A protein surface that mixes acidic side chains with exposed hydrocarbon poses a double problem: a binder must cover the nonpolar patches without stripping water from charges it cannot pair. Such a site, on the large ribosomal RNA subunit accumulation protein YceD from Piscirickettsiaceae, was the target of a nanobody. Every structure and outcome here came from prediction rather than laboratory measurement.

Target sequence: MSKRLPDLIEPSQAARNGQQYRLAIAQSRFPRLMEMLQDDGAREVDVALDFFEEPETGYPAFTLTLKTPLSLQCQRTLEAYDEPVDETYTAVVVNDEAEAKLVPEQYDTWLLEAPKLNPWQMIEDELLLAIPQVPRKPGEPLVWLDGDAAAEAEENPFAALKDLMKKH

Starting nanobody: EVQLVESGGGVVQPGGSLRLSCAASGSIHDVLAMAWYRQAPGKQRELVALIRGTGRINSADSVKGRFTISRVNAKDTVYLQMNSLRPEDTALYYCYMLDFVRGRLIEYWGQGTLVTVSS

Modelled complex:
């Protein structure tokens, strides 16, 4: 188990070696994430990153688990609140679409467009993508905001799209 | 400021294939994600497939094994290859781009391209 997250990982070598990472990384180490946070980023991201050879294809694969609370601004109240992130996924690294077709359906695929994987960018992008489009504190009463609460509960970014569809 | 223009929709028989294209008017280099969403009549919009800037791809369970998202950064274009089409795939398909600019997540949506799967 490695105690450092390298700048770059070669997926085939990491998979052959069964490389494992178990780290607690300060949120402040992620500069784009820090631009979204309402606190100083002293809390940590718990990272588990395990490389292996996918047994059916022999392709490199990894499982990533990310757990951290993000201090975000609630769009309704403008107050800071904690948005939990608890993400786990397994991906098989492929070089092109033909290889992707061979990957068993239970896995995501990772299209390798650069020679090596950048785990810092991978983690930060996943954290940014975990941010809700409309950040809201949990437990807002639905009874209190009949129409608004229902729309927000759906988390539907397409709510206004009916008007756009009419213009086509 | 970025415009997304979808193409490739049409009418196809069940079991057929279509390839959707989404041309961006600006660079898709370093964007956080590109995706395809769809909306069938009377239903909520749903994510079909997403490709992250880092390369991770995931697809909705209903299309796994049949639909493949891809991109070509040099052409600022993202694609959706749709195989083994079913009547329930009939929907308006939207290109989506998510970018991170100066501390903000900025969403871009295309106008949509219609896919009809009819026997």
């Amino acid at each position: 188990m490695s105690k450092r997250l390298p700048d770059l990982i070669e997926p085939s070598q990491a998979a052959r070696n069964g490389q494992q990472y178990r780290l607690a990384i300060a949120q402040s180490r992620f500069p784009r994430l820090m631009e979204m946070l309402q606190d100083d980023g002293a809390r940590e991201v718990d990272v588990a990153l395990d490389f292996f050879e996918e047994p059916e294809t022999g392709y490199p694969a990894f499982t990533l688990t990310l757990k951290t609370p993000l201090s975000l601004q609630c769009q309704r109240t403008l107050e800071a609140y904690d948005e939990p992130v608890d993400e786990t996924y397994t991906a098989v690294v492929v070089n092109d679409e033909a290889e992707a077709k061979l990957v068993p359906e239970q896995y995501d695929t990772w299209l390798l467009e650069a020679p090596k994987l950048n785990p810092w960018q991978m983690i930060e992008d996943e954290l940014l993508l975990a941010i809700p489009q409309v950040p809201r504190k949990p437990g807002e009463p639905l009874v209190w905001l009949d129409g608004d609460a229902a729309a927000e509960a759906e988390e539907n970014p397409f709510a206004a799209l009916k008007d756009l569809m009419k213009k086509h | 400021e970025v415009q997304l223009v979808e193409s490739g929709g049409g009418v196809v028989q069940p079991g057929g294939s279509l390839r959707l294209s989404c041309a961006a008017s600006g660079s898709i280099h370093d964007v956080l994600a590109m995706a395809w969403y769809r909306q069938a009549p009377g239903k909520q919009r749903e994510l079909v497939a997403l490709i992250r800037g880092t390369g991770r791809i995931n697809s909705a369970d209903s299309v796994k094994g049949r639909f493949t998202i891809s991109r070509v950064n040099a052409k600022d274009t993202v694609y959706l290859q749709m195989n083994s089409l079913r009547p329930e795939d009939t929907a308006l398909y939207y290109c989506y781009m998510l970018d991170f600019v100066r501390g903000r997540l900025i969403e871009y949506w295309g106008q949509g391209t219609l896919v009809t799967v009819s026997s």

Residues were numbered sequentially along each chain, not by an antibody scheme. All mutations were in the binder, and each variant was compared with its parent sequence, the best design up to that point.

## Variant 1: positions 100 and 104

Valine was put in place of Phe100, which lay against the target's Arg32, Glu35, Met36 and Leu128, and tryptophan in place of Arg104, which grazed Met36. The variant was predicted to engage the target about as strongly as the parent sequence, which was retained. Valine reached only Leu128, and tryptophan remained peripheral. The lost contacts did not explain the tie.

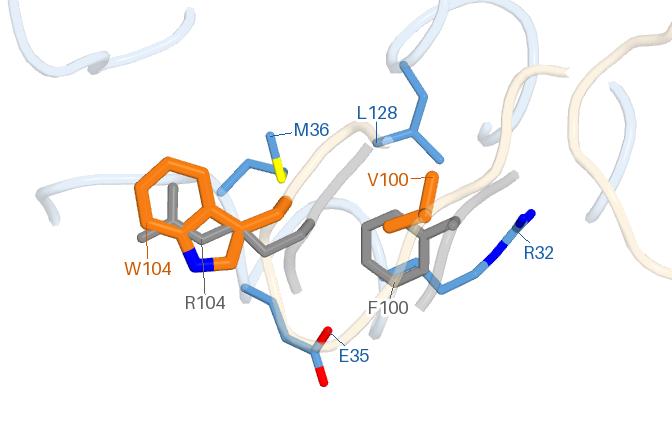
Valine in place of Phe100 and tryptophan in place of Arg104 near target Arg32, Glu35, Met36 and Leu128, with old side chains gray, new ones orange and target residues blue. Only one of the repeated predictions is pictured each time, with dashes for its possible hydrogen bonds; the text follows the consensus of the predictions, so the two can differ.

## Variant 2: position 57

Alanine was put in place of Ile57, whose backbone hydrogen-bonded to that of target Thr109. Predicted affinity stood above the parent's, and this variant became the parent sequence. The bond survived, binder Ile51 and Leu47 gained packing on target Leu111 and Leu161, and binder Arg19 paired with Glu97, although some CDR3 packing was lost. A smaller side chain may have let CDR2 settle against the target strand.

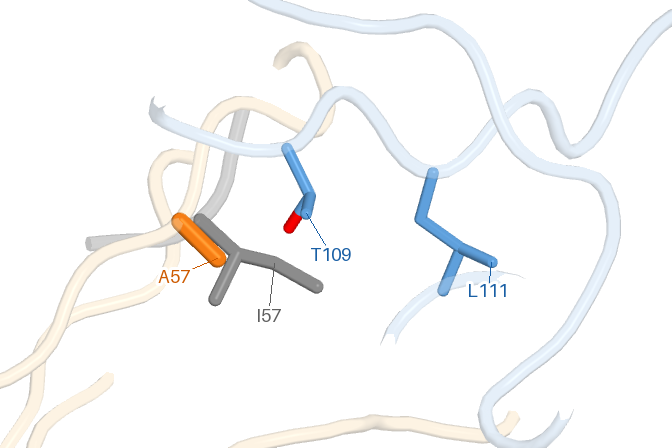
Alanine in place of Ile57, beside target Thr109 and Leu111.

## Variant 3: positions 32 and 107

Arginine was put in place of Leu32, which rested on target Asp125, Leu128 and Leu129, and tryptophan in place of Glu107, which skimmed Gln133, Pro157 and Phe158. The computed result was far worse, and the parent stayed. No reliable binding arrangement emerged. Burying a charge against leucines was a plausible cause, but the tryptophan could have contributed.

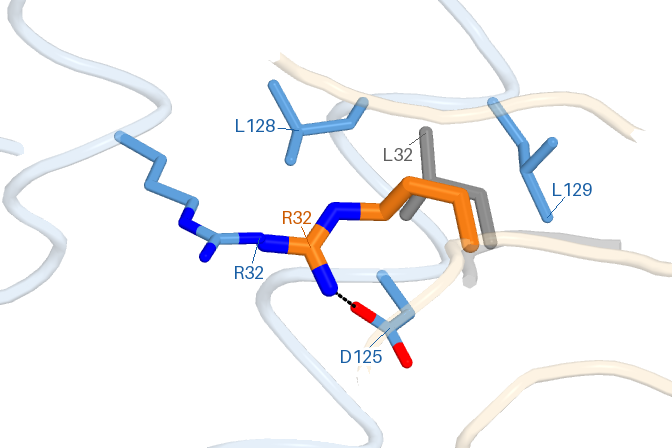
Arginine in place of Leu32, near target Arg32, Asp125, Leu128 and Leu129.

## Variant 4: positions 32 and 50

Methionine was put in place of Leu32, on the same helical patch, and phenylalanine in place of Leu50, which contacted target Leu161. This variant was predicted to engage much less strongly and was discarded. It could not be placed with confidence. Both mutations preserved hydrophobicity, suggesting that shape mattered at one or both positions.

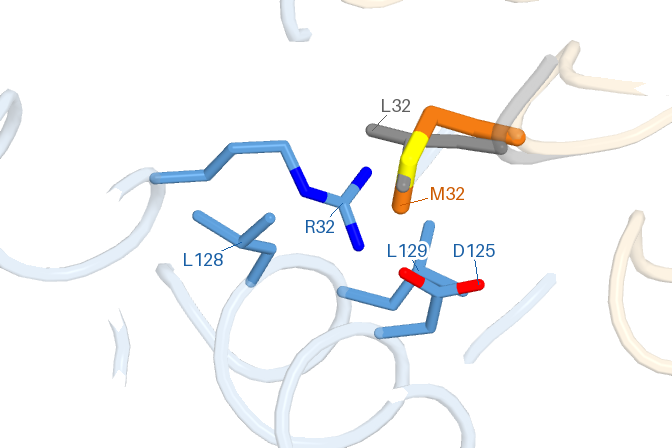
Methionine in place of Leu32, near target Asp125, Leu128 and Leu129.

## Variant 5: positions 32 and 51

Phenylalanine in place of Leu32 was combined with leucine in place of Ile51, the old residues having covered the helical patch and target Leu111, respectively. Expected affinity fell far below that of the parent, which was kept. The geometry of the complex was again uncertain. Either the larger ring or the altered branching might have spoiled a close fit.

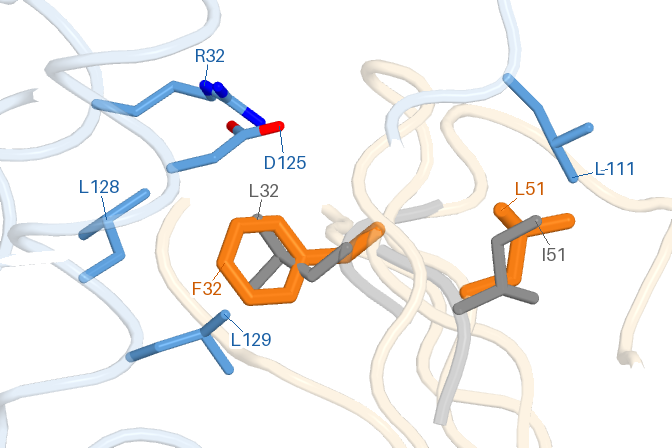
Phenylalanine in place of Leu32 and leucine in place of Ile51, with target Leu111, Asp125, Leu128 and Leu129.

## Variant 6: position 55

Valine was put in place of Gly55, which shared a backbone hydrogen bond with target Leu111. The prediction was much worse, leaving the parent unchanged. Valine touched Trp110, but the bond disappeared, as did the packing of binder Ile51 on Leu111 and binder Thr54 on Trp110. The loop probably depended on glycine's small size or backbone freedom.

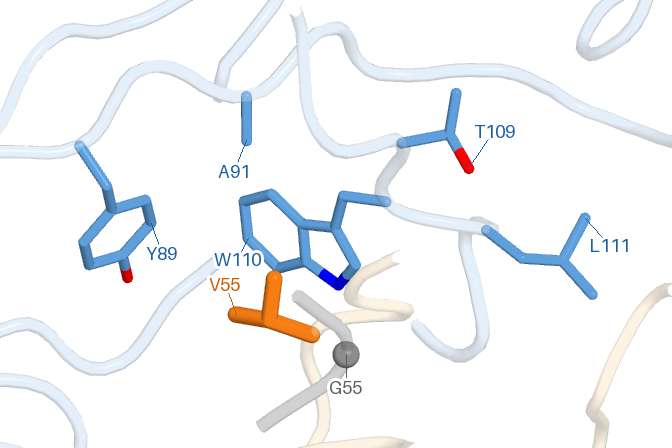
Valine in place of Gly55, beside target Thr109, Trp110 and Leu111.

## Variant 7: positions 51 and 96

Glutamine was put in place of Ile51, the partner of target Leu111, and phenylalanine in place of Tyr96, which brushed Phe158 and Leu161. The variant was modelled as engaging less strongly and was set aside. Glutamine scarcely reached Leu111, and phenylalanine made no lasting contact. An amide likely covered leucine poorly, although the two effects were not separated.

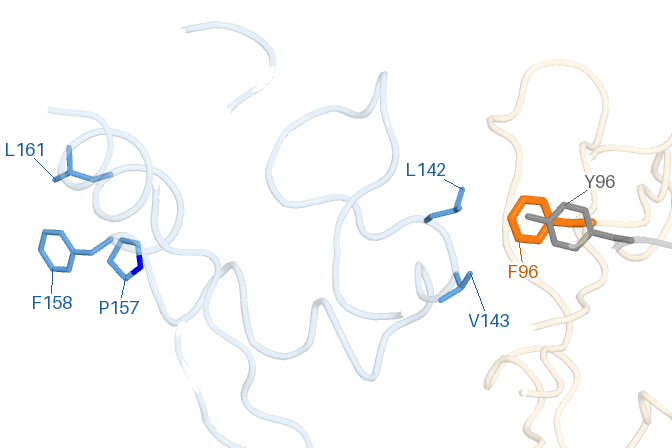
Phenylalanine in place of Tyr96, near target Pro157, Phe158 and Leu161.

## Variant 8: positions 32 and 102

Lysine was put in place of both Leu32, on target Asp125, Leu128 and Leu129, and Arg102, in marginal contact with Glu35. Predicted affinity stood far below that of the parent, which remained. No dependable complex was obtained. The mutation at 102 was conservative and peripheral, so suspicion fell on the loss of leucine.

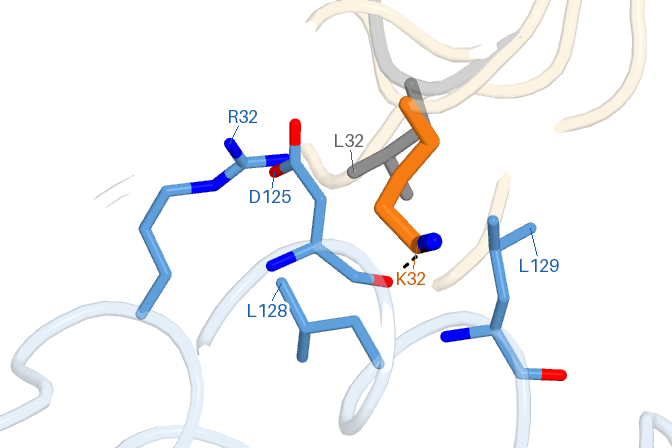
Lysine in place of Leu32, near target Asp125, Leu128 and Leu129.

## Variant 9: positions 52 and 104

Methionine was put in place of Arg52, which formed a salt bridge with target Glu126 and touched Leu129, and alanine in place of Arg104, which had no persistent contact. The computed outcome was better, making this the new parent sequence. Methionine spread across Asp125, Glu126, Leu129 and Met165. Broader packing may have outweighed the lost ion pair, though this variant alone could not apportion the credit.

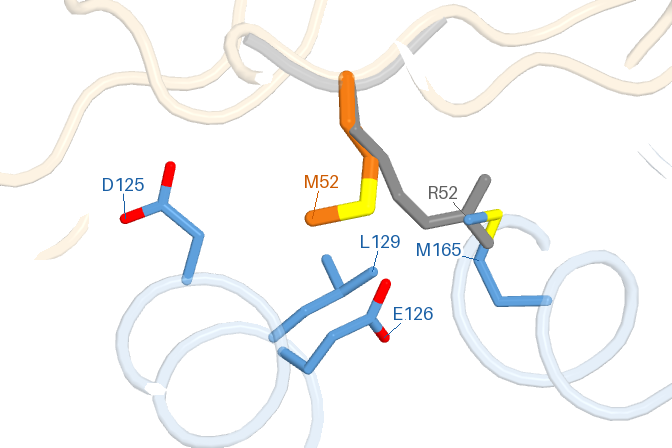
Methionine in place of Arg52, among target Asp125, Glu126, Leu129 and Met165.

## Variant 10: position 59

Phenylalanine was put in place of Ser59, which lay at the fringe of target Leu164. The variant was expected to engage about as strongly as the parent and was not adopted. Despite new contacts elsewhere, the ring itself hardly touched Leu164, so its extra surface presumably went unused.

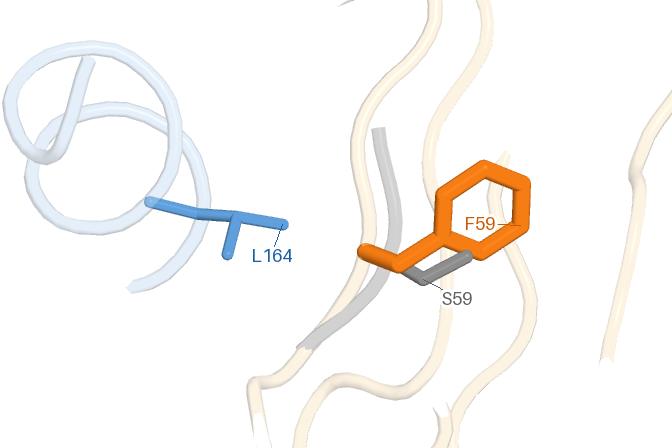
Phenylalanine in place of Ser59, near target Leu164.

## Variant 11: positions 32 and 55

Phenylalanine was put in place of Leu32, on the helical patch, and arginine in place of Gly55, backbone-bonded to target Leu111. Modelled affinity lay far below the parent's, and neither mutation was kept. Phenylalanine retained leucine's partners, while arginine preserved the backbone bond and paired with Glu113. However, binder Arg71 lost its bridge to Glu113, and binder Met52 left Met165. These exchanges hardly explained so large a decline; strain at either mutated position was possible.

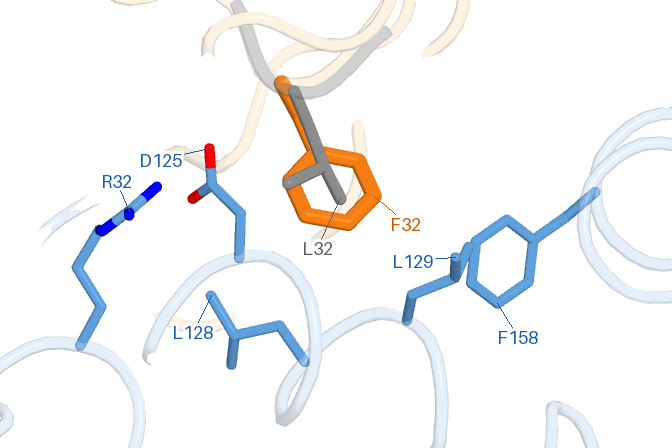
Phenylalanine in place of Leu32, near target Asp125, Leu128, Leu129 and Phe158.

## Variant 12: position 52

Arginine was restored in place of Met52, which contacted target Asp125, Glu126, Leu129 and Met165. The prediction was worse, so methionine stayed. The salt bridge to Glu126 returned, but binder Leu50 and Arg56 lost Met165, and binder Leu47 lost Leu161. Because Ala104 was unchanged, this reversal isolated methionine's advantage, which probably came from supporting a continuous nonpolar cluster.

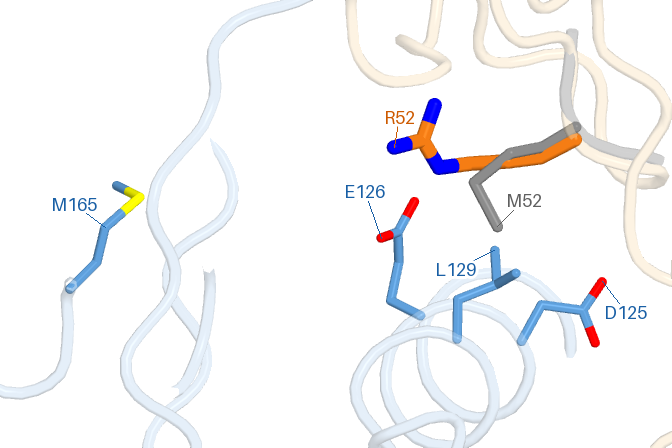
Arginine in place of Met52, among target Asp125, Glu126, Leu129 and Met165.

## Variant 13: positions 98 and 107

Tyrosine was put in place of Leu98, which lay on target Phe158, and leucine in place of Glu107, only loosely in contact with Gln133, Pro157 and Phe158. The variant was predicted to engage more strongly and became the parent sequence. The binder shifted: tyrosine spanned Leu129 and Pro157, and binder Leu50 gained Pro157 and Phe158, while Leu107 only grazed Gln133. Aromatic packing or removal of a charge near an acidic surface could each have helped.

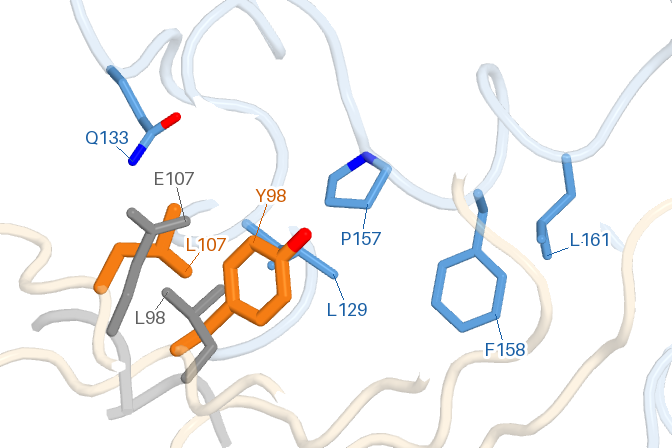
Tyrosine in place of Leu98 and leucine in place of Glu107, near target Leu129, Gln133, Pro157 and Phe158.

## Variant 14: positions 58 and 107

Aspartate was put in place of Asn58, which hydrogen-bonded to target Asp108 and touched Phe158 and Leu161, and glutamine in place of Leu107, beside Gln133. Computed affinity stood below that of the parent, which was retained. Glutamine gained a hydrogen bond to Gln133, but aspartate faced the like charge of Asp108. Repulsion plausibly drove the accompanying shift, which drew binder Leu50 off Pro157 and Phe158.

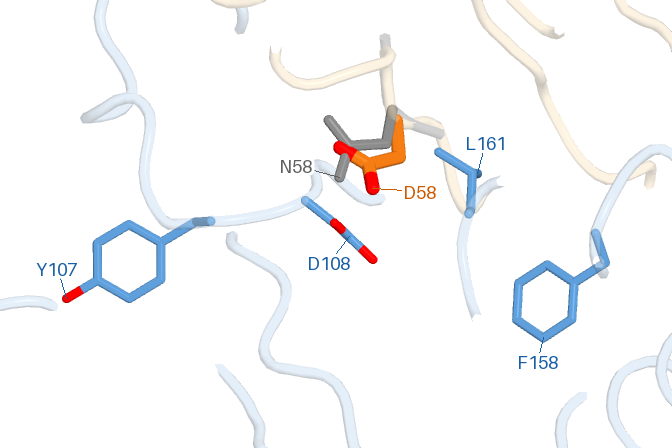
Aspartate in place of Asn58, near target Asp108, Phe158 and Leu161.

## Variant 15: position 54

Aspartate was put in place of Thr54, which made a backbone hydrogen bond to target Trp110 and nestled against Trp110, Gln121 and Asp125. The predicted result was far worse, and the mutation was dropped. No convincing orientation was found, probably because a carboxylate was too costly to bury beside Asp125.

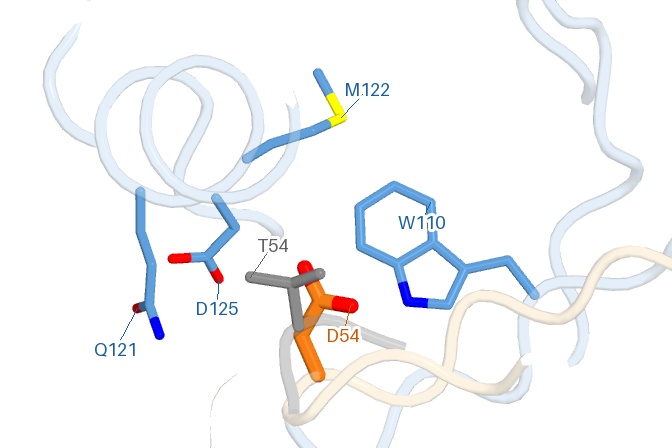
Aspartate in place of Thr54, among target Trp110, Gln121 and Asp125.

## What the predictions favored

The best design was variant 13, carrying Met52, Ala57, Tyr98, Ala104 and Leu107. Its interface was confidently modelled, and its predicted binding was far better than that of the starting nanobody.

Final sequence: EVQLVESGGGVVQPGGSLRLSCAASGSIHDVLAMAWYRQAPGKQRELVALIMGTGRANSADSVKGRFTISRVNAKDTVYLQMNSLRPEDTALYYCYMYDFVRGALILYWGQGTLVTVSS

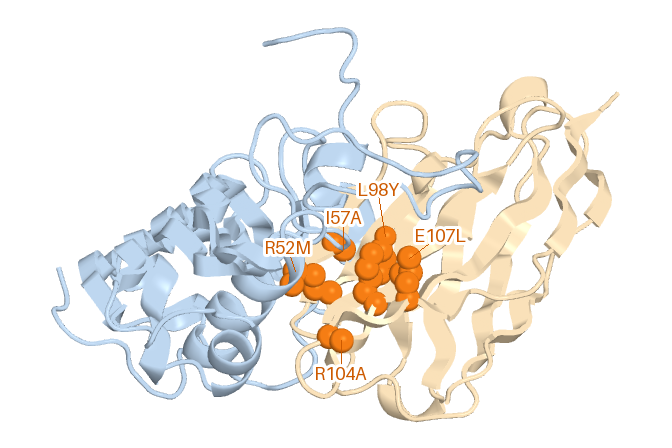
The final complex, with the target pale blue, the binder pale orange and side chains that differ from the start as orange spheres.

The predictions favored a CDR2 backbone paired with the target strand from Thr109 to Leu111, with glycine at binder position 55, a small residue at 57 and isoleucine at 51. Around the target's Leu128, Leu129, Pro157, Phe158 and Leu161, they favored hydrophobic cover from binder Leu32, Leu47, Leu50, Met52 and Tyr98. Every variant lacking Leu32 fared far worse, although each carried a second mutation. Binder positions 59, 100 and 104 appeared more tolerant.

Among the target's acids, the final model paired binder Arg56 with Asp108 and Glu126, Arg19 with Glu97, and Arg71 with Glu113, and kept neutral polar residues at 54 and 58. The changes to avoid were carboxylates at those two positions, a side chain at 55, and a salt bridge at 52 gained at the expense of nonpolar packing.